# Reshaping a nanobody against a HicB family antitoxin

The starting design is a nanobody that rests its three CDR loops on a HicB family antitoxin, from a type II toxin-antitoxin system of Actinomycetota.

Target sequence: MKDYLVIYEQAEDGGWGAHSPDVEGVYALGRTREEVEARMVEALSAHLDHLRERGEPVPEPHTEAGRVAA

Starting nanobody: QLQLQESGPGLVKPSETLSLTCTVSGGSDAIFPYHWGWIRQPPGKGLEWIGHIDFLGHADYNPSLENRVTISVDTSKNQFSLKLSSVTAADTAVYYCARVDFYGGRRDAFDYRGQGTLVTVSS

This is the structural model for those sequences.
């Protein structure tokens, strides 16, 4: 099983977005963090399956996140 | 090149349902993996987002409209749709379909947009 990094961002209106730096074009939007997490899991899985079904290249995970104290 | 075209009746009677379809063309599987949305501009006013839907069918709506709006997607036809029930004269506007642009969780950002279609609510 491959793990893809997912970035979650909160908008000014309190809504949430998610995307993966390793999988172009897939994102999720929602009202809560929990909703966006669930939607991102579904969207990422469905898109990767769609690429496999079409015989298109499946991106490999290659991004890590870090934190730096400022 | 991605193209979006609105279609549907230009005149709707009060209390009825406004129904529009957006056809997406410009490539095979044009719907995947994007989000698609509807926005409108009432005469003399700014743009108002209505809602959006992902390619899996999860929709989010503007809270001011959410009890009257339904957005649907049909990936096999490269189409998505808008139904707005119980319309009044306040719903008269130019309606645009668009692809949602991801921008840090914002729900009102769009990149590709149709030319727009005027829908008038009148007796």
């Amino acid at each position: 099983m491959k793990d893809y990094l997912v970035i979650y961002e909160q908008a000014e209106d309190g809504g949430w977005g998610a995307h993966s730096p390793d999988v172009e074009g897939v994102y999720a939007l929602g009202r809560t963090r929990e909703e966006v997490e669930a939607r991102m899991v579904e969207a990422l899985s469905a898109h990767l399956d769609h690429l496999r079904e079409r015989g298109e290249p499946v991106p490999e995970p290659h991004t890590e996140a870090g934190r730096v104290a400022a | 090149q991605l193209q979006l075209q609105e279609s549907g009746p230009g005149l709707v009677k009060p209390s009825e349902t406004l129904s529009l379809t957006c056809t997406v063309s410009g490539g095979s599987d044009a719907i995947f993996p994007y989000h698609w949305g509807w926005i409108r501009q009432p005469p003399g006013k700014g743009l108002e987002w209505i809602g959006h839907i992902d390619f899996l069918g999860h929709a989010d709506y503007n809270p001011s409209l959410e009890n009257r709006v339904t957005i649907s997607v049909d990936t096999s036809k490269n189409q998505f749709s808008l139904k707005l029930s119980s319309v009044t004269a306040a719903d008269t506007a130019v309606y645009y379909c668009a692809r949602v642009d991801f921008y840090g969780g914002r729900r009102d950002a769009f990149d590709y947009r149709g030319q727009g279609t005027l829908v008038t609510v009148s007796s």

Numbering is sequential along each chain, with no antibody scheme. CDR1 lies over the target's stretch from Gly25 to Leu29 and reaches the neighboring helix at His47 and His50. CDR2 covers that helix from Arg39 to Ala46, while CDR3 meets the strand around target His19. The structures are computed, and every statement about binding is a prediction from scoring a modeled interface, not a measurement. Each mutant is made from, and compared with, the best design so far, called the incumbent.

## CDR1 and the target's central loop

What does H35N do in CDR1? Predicted binding is improved, and this mutant becomes the incumbent. His35 packs against target Tyr27 and Leu29 and hydrogen-bonds to Tyr27 through its backbone. The smaller Asn35 uses its side-chain amide to bond with Tyr27's backbone, which may be a better fit.

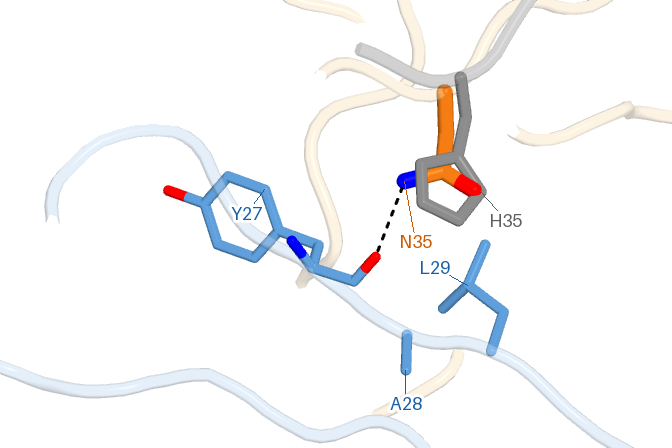
H35N beside target Tyr27 and Leu29, with the old side chain gray, the new one orange and target residues blue. Each close-up shows one of several predicted models, with close polar atoms joined by dashes; the description keeps to bonds found in a majority of the models.

What if P33G is paired with the reversal N35H? The mutant is inferior by the score. Pro33 nestles against target Gly25, Val26 and His47, which glycine only grazes, and His35 trades the asparagine's hydrogen bond for packing. Either change could be responsible.

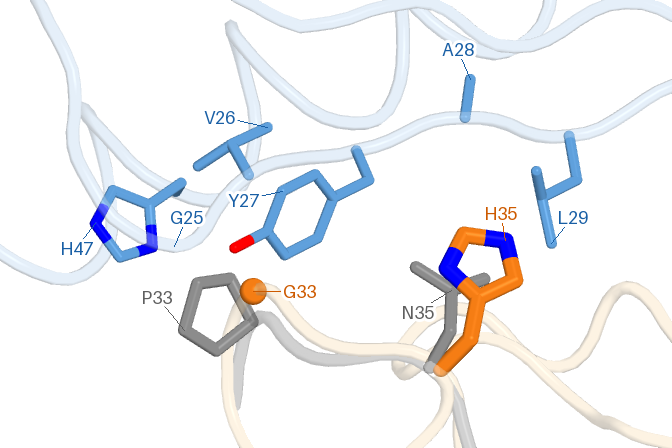
P33G and N35H along target Gly25 to Leu29, with His47.

Does F32Y, which adds a hydroxyl to a CDR1 ring, matter? Predicted binding is essentially unchanged, so Phe32 stays. Phenylalanine touches target Ala46, His47 and His50, while tyrosine keeps only His50. Binder Asp29 gains packing against target Arg54, perhaps compensating.

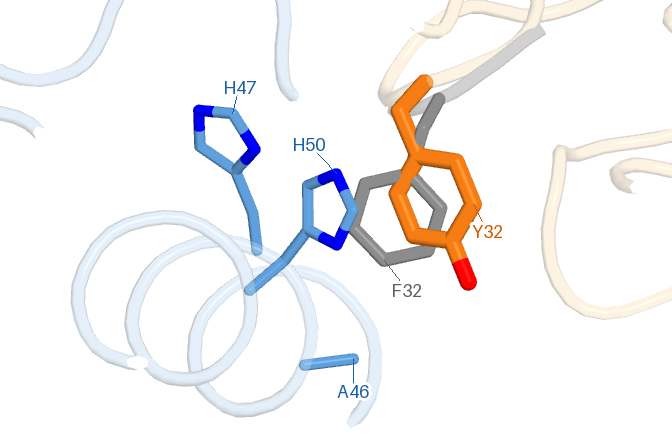
F32Y near target Ala46, His47 and His50.

How does P33G fare alone? It is about level with the incumbent and is not kept. The proline's packing gives way to a backbone-to-backbone hydrogen bond with target Tyr27, apparently an even trade. This points toward His35 as the liability in the earlier pair.

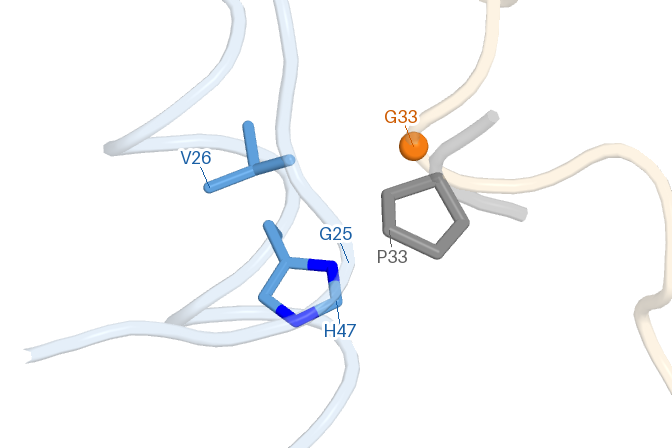
P33G beside target Gly25, Val26 and His47.

## Around the strands and the helix

What comes of G105F in CDR3? Predicted binding stays about the same, and glycine remains. Gly105 just brushes target Ala11, whereas phenylalanine lies against Glu9, Gly17 and Leu29. The added contact brings no evident benefit.

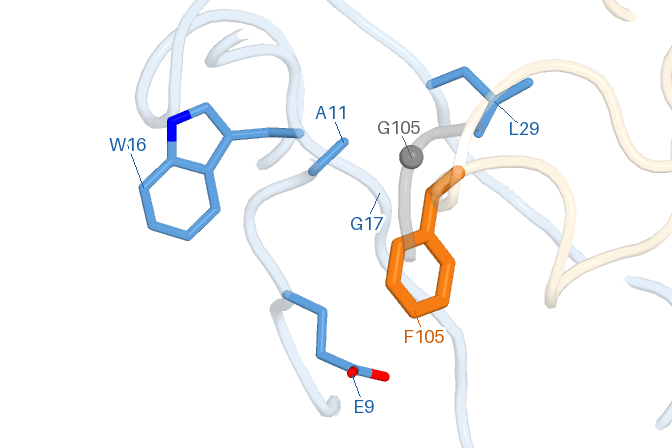
G105F among target Glu9, Ala11, Gly17 and Leu29.

How about N35D in CDR1 with R107Q in CDR3? Predicted binding is greatly reduced. Aspartate lacks the amide's hydrogen-bond donor and loses the link to target Tyr27. Gln107 hydrogen-bonds to target Asp13 and Gly30 but gives up arginine's salt bridge with Asp13. Both changes make the binder more negative against an acidic target, though their effects cannot be separated.

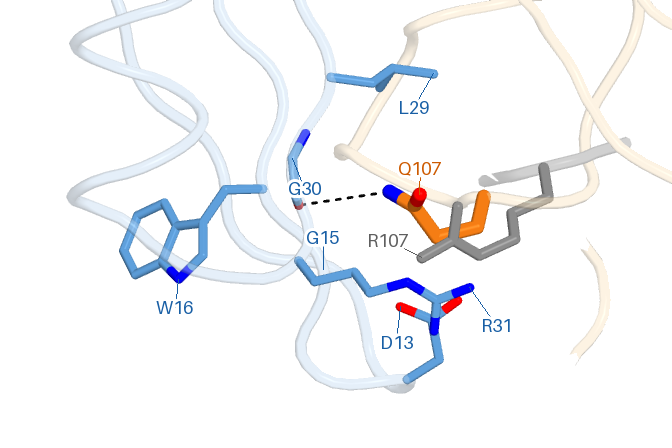
R107Q near target Asp13, Gly30 and Arg31.

What follows from reversing a CDR2 charge with D60K? This mutant is far inferior by the score. Asp60 forms a salt bridge with target Arg39, despite the nearby target Glu35. The mutant cannot be placed reliably on the target, so repulsion between lysine and Arg39 is only a plausible explanation.

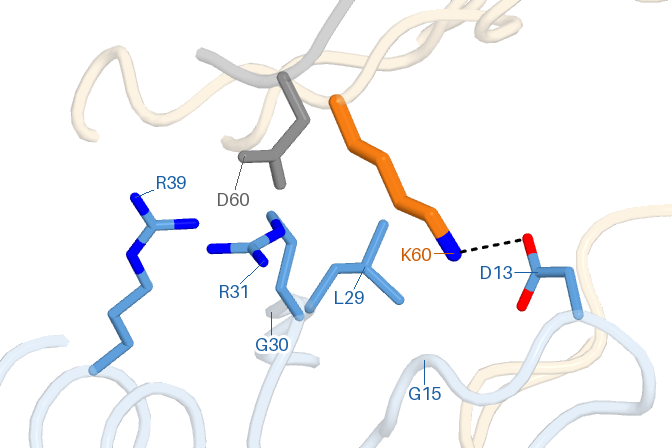
D60K with target Arg31 and Arg39.

What happens when P33Y in CDR1 joins F55L in CDR2? Predicted binding is reduced. Tyr33 retains target His47 but loses Gly25 and Val26. Phe55 rests on target Ala43 and Ala46, whose small side chains leave room for a ring, while leucine finds no lasting contact. Both losses may contribute.

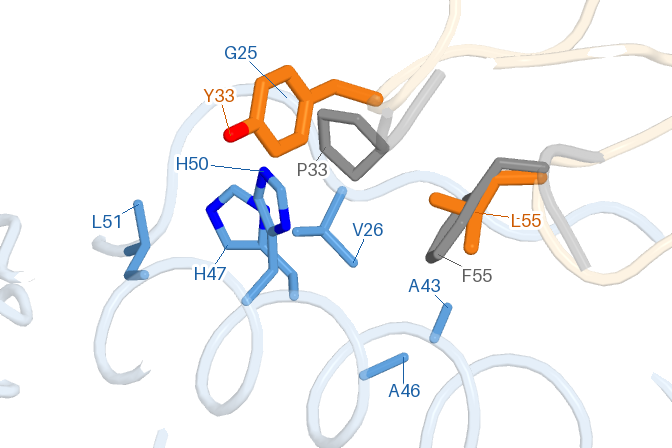
P33Y and F55L near target Val26, Ala43, Ala46 and His47.

Where does N35I leave the design? It is roughly equal by the score, so Asn35 stays. Isoleucine replaces the hydrogen bond with packing against target Tyr27, Ala28 and Leu29. A compact hydrophobic group can apparently stand in for the amide.

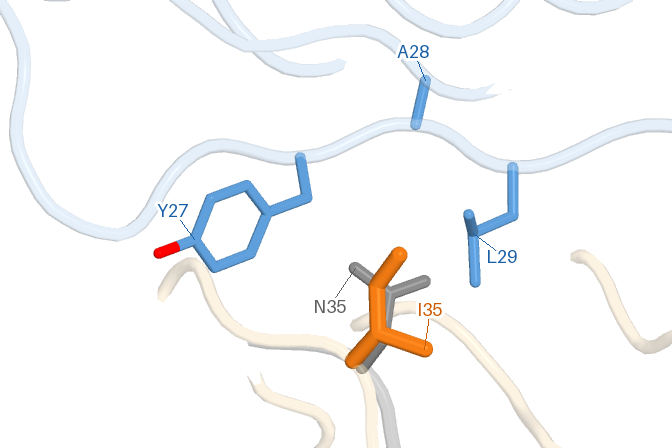
N35I against target Tyr27, Ala28 and Leu29.

## CDR1 and CDR3 around target Tyr27

What is the effect of D101S in CDR3? The mutant is superior by the score and takes over as incumbent. Both aspartate and serine merely skim target Tyr27, so the contacts do not explain the gain. Shedding a negative charge near the interface may help.

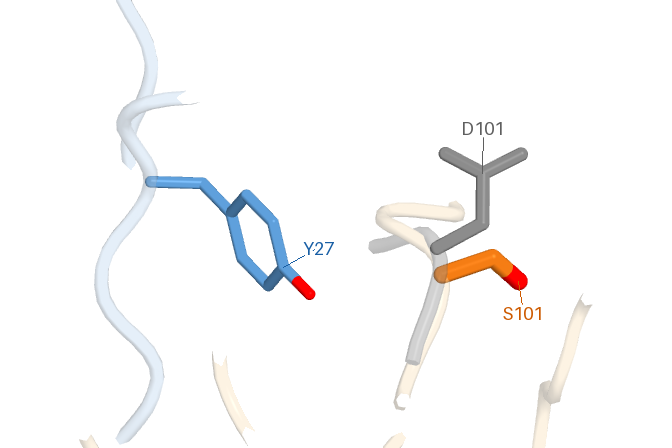
D101S near target Tyr27.

With Ser101 in place, how does P33G do? Predicted binding is reduced. Glycine again exchanges the proline's packing for a backbone bond to target Tyr27. The contacts do not reveal why that trade now carries a cost.

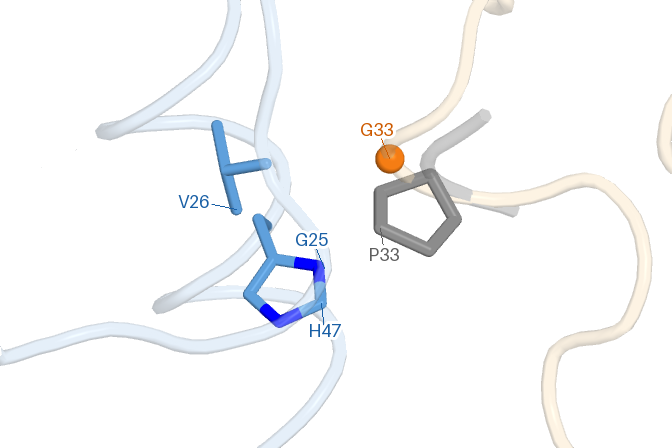
P33G with target Gly25, Val26 and His47.

And P33G together with G105F? The pair is inferior by the score. Gly33 makes the same exchange, while Phe105 settles on target Leu29 and binder Phe102 loses its contact there. The rings may compete, but P33G alone is already unfavorable in this incumbent.

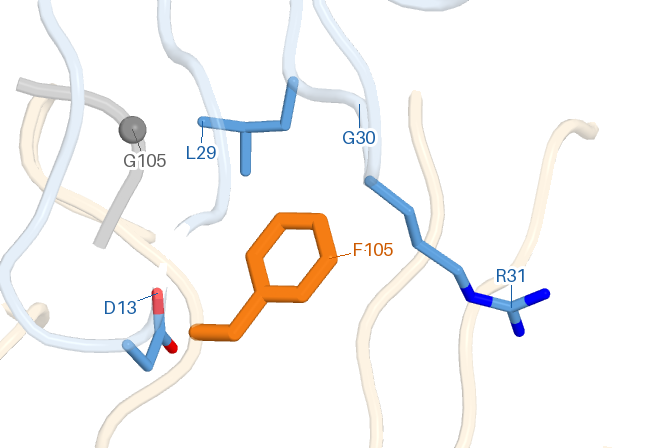
G105F near target Asp13, Leu29 and Arg31, with the old binder laid onto the new pose.

What if two aromatic rings go, through Y34G in CDR1 and F102E in CDR3? Predicted binding is improved, and both changes are carried forward. Tyr34's packing against target Gly25 disappears. Phe102 spreads over target Glu9, Gly17 to His19, Tyr27 and Leu29, whereas Glu102 lies against Gly25 and Tyr27 and hydrogen-bonds to the Gly25 backbone. Binder Asn35, Asp60 and Arg99 also gain packing. The loops may seat better, but neither change can be credited alone.

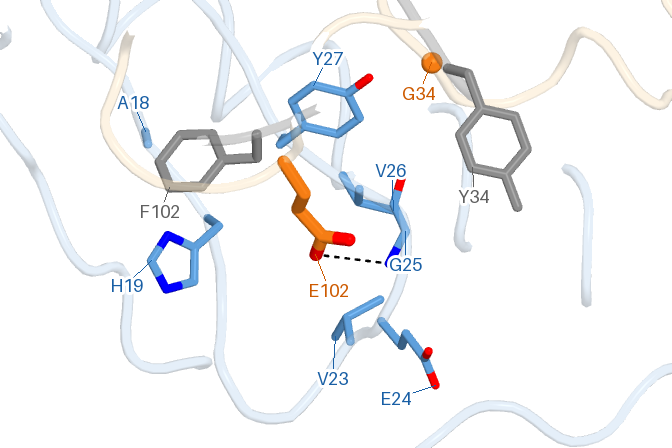
F102E and Y34G around target His19, Gly25 and Tyr27.

How does G105F behave in this incumbent? It reduces predicted binding. The ring presses on target Glu9, Ala11, Trp16 and Gly17, which glycine only skirts. However, binder Arg99, Glu102 and Tyr103 lose packing against target Tyr27, Gly25 and His19, respectively, suggesting that the bulk displaces the rest of CDR3.

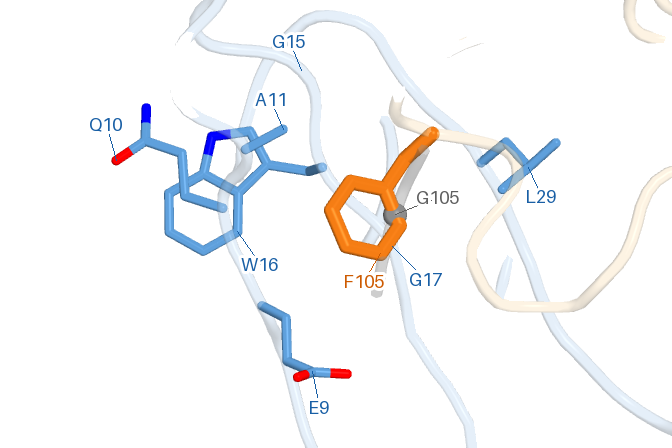
G105F beside target Glu9, Ala11, Trp16 and Gly17.

What does P33G do now that binder Gly34 is its neighbor? The mutant is superior by the score and becomes the incumbent. Proline's packing again yields to the backbone bond with target Tyr27, and this time binder Phe55 also reaches target Val26. Adjacent glycines may let the bond form with less strain, though Glu102 is also new since the earlier attempts.

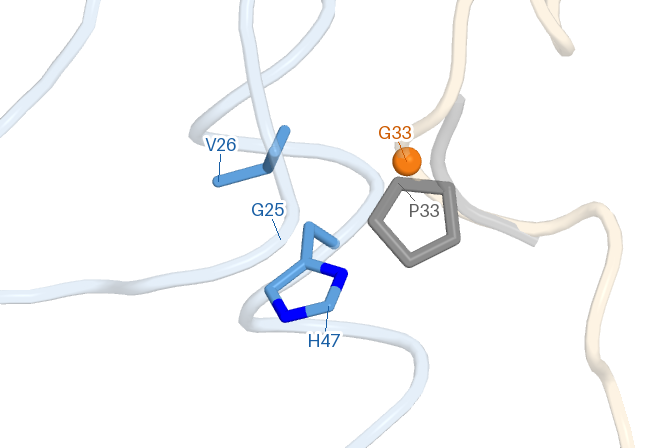
P33G next to target Gly25, Val26 and His47.

## CDR3 and the target's strands

What does S101R bring? Predicted binding is sharply reduced. Arginine leans on target Tyr27, which serine hardly reaches, but binder Asn35 loses a backbone hydrogen bond to that residue. Binder Phe55 and Asp60 also lose packing against target Val26 and Arg31. A long, charged side chain seems to unsettle the wider interface.

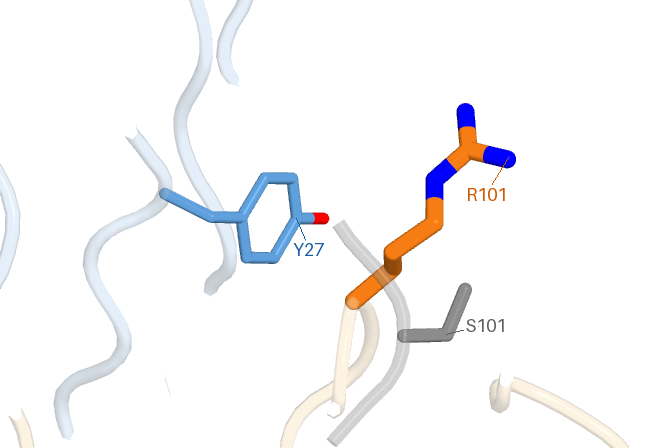
S101R beside target Tyr27.

What about removing the side chain with S101G? Predicted binding is practically unchanged, and serine stays. Both residues have only glancing contact with target Tyr27. This suggests that being small and uncharged matters more here than having a hydroxyl.

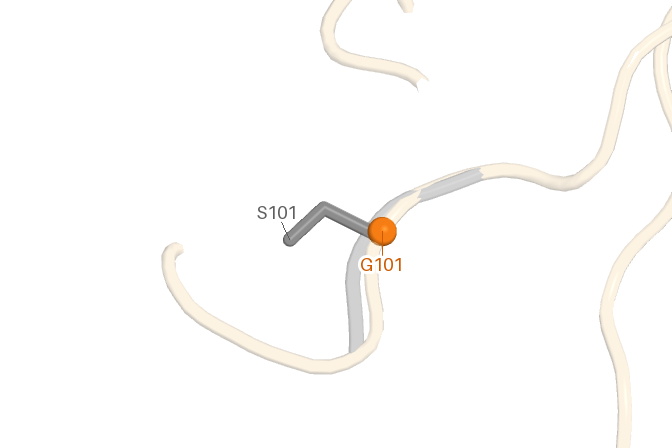
S101G, with no target residue close enough to be drawn.

How does G105F fare with binder Gly33 present? It is inferior by the score. The ring only grazes target Glu9 and Ala11, and binder Gly104 loses its backbone hydrogen bond to Glu9. Glycine probably permits a loop shape that phenylalanine disturbs.

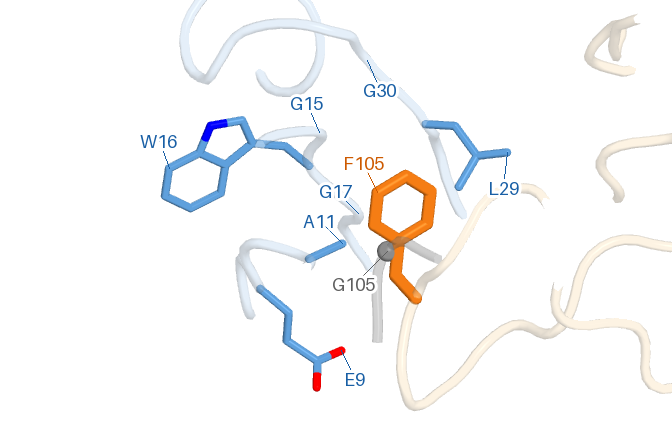
G105F near target Glu9, Ala11 and Gly17.

Does Y103T in CDR3 make a difference? Predicted binding is about the same, so Tyr103 remains. Threonine packs against target His19 as tyrosine does, and binder Glu102 regains packing on target Gly25. An aromatic ring appears optional here.

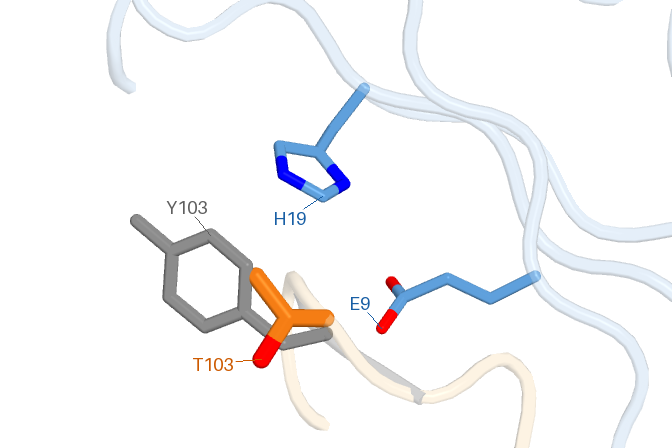
Y103T with target Glu9 and His19.

## The whole interface

The best design carries P33G, Y34G, H35N, D101S and F102E. Its predicted binding is greatly improved over the start, and its interface is modeled with confidence.

Final nanobody: QLQLQESGPGLVKPSETLSLTCTVSGGSDAIFGGNWGWIRQPPGKGLEWIGHIDFLGHADYNPSLENRVTISVDTSKNQFSLKLSSVTAADTAVYYCARVSEYGGRRDAFDYRGQGTLVTVSS

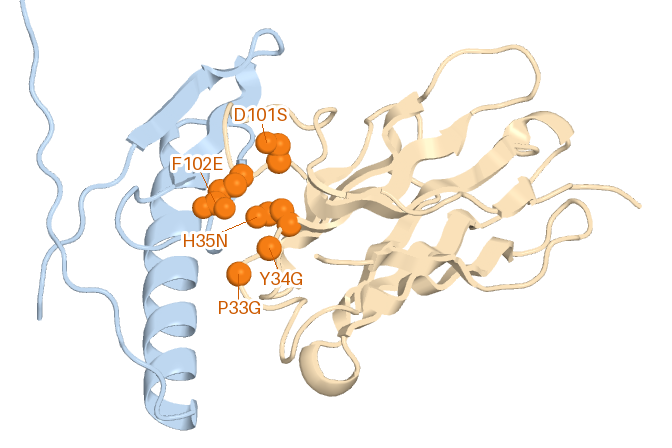
The final complex, with the target pale blue, the binder pale orange and side chains that differ from the start as orange spheres.

The predictions favor a binder that hydrogen-bonds to the backbone of the target's Gly25 to Tyr27 loop, here through Gly33, Asn35 and Glu102. Binder position 35 suits a compact, neutral residue, either asparagine or isoleucine. Gly33 helps only once Gly34 and Glu102 are present, and position 101 does best small and uncharged.

Along the target helix, the favored design keeps hydrophobic Phe55 and Leu56 over target Ala43 and Ala46, and an aromatic residue at position 32 against target His50. Salt bridges join binder Asp29 to target Arg54, Asp60 to target Arg31 and Arg39, and Arg107 to target Asp13.

The predictions argue against lysine at binder position 60, aspartate or arginine at 101, and phenylalanine at 105, which is neutral at best. They also disfavor the pairs N35D with R107Q and P33Y with F55L. Overall, they favor small residues and well-placed hydrogen bonds around target Tyr27 over added bulk.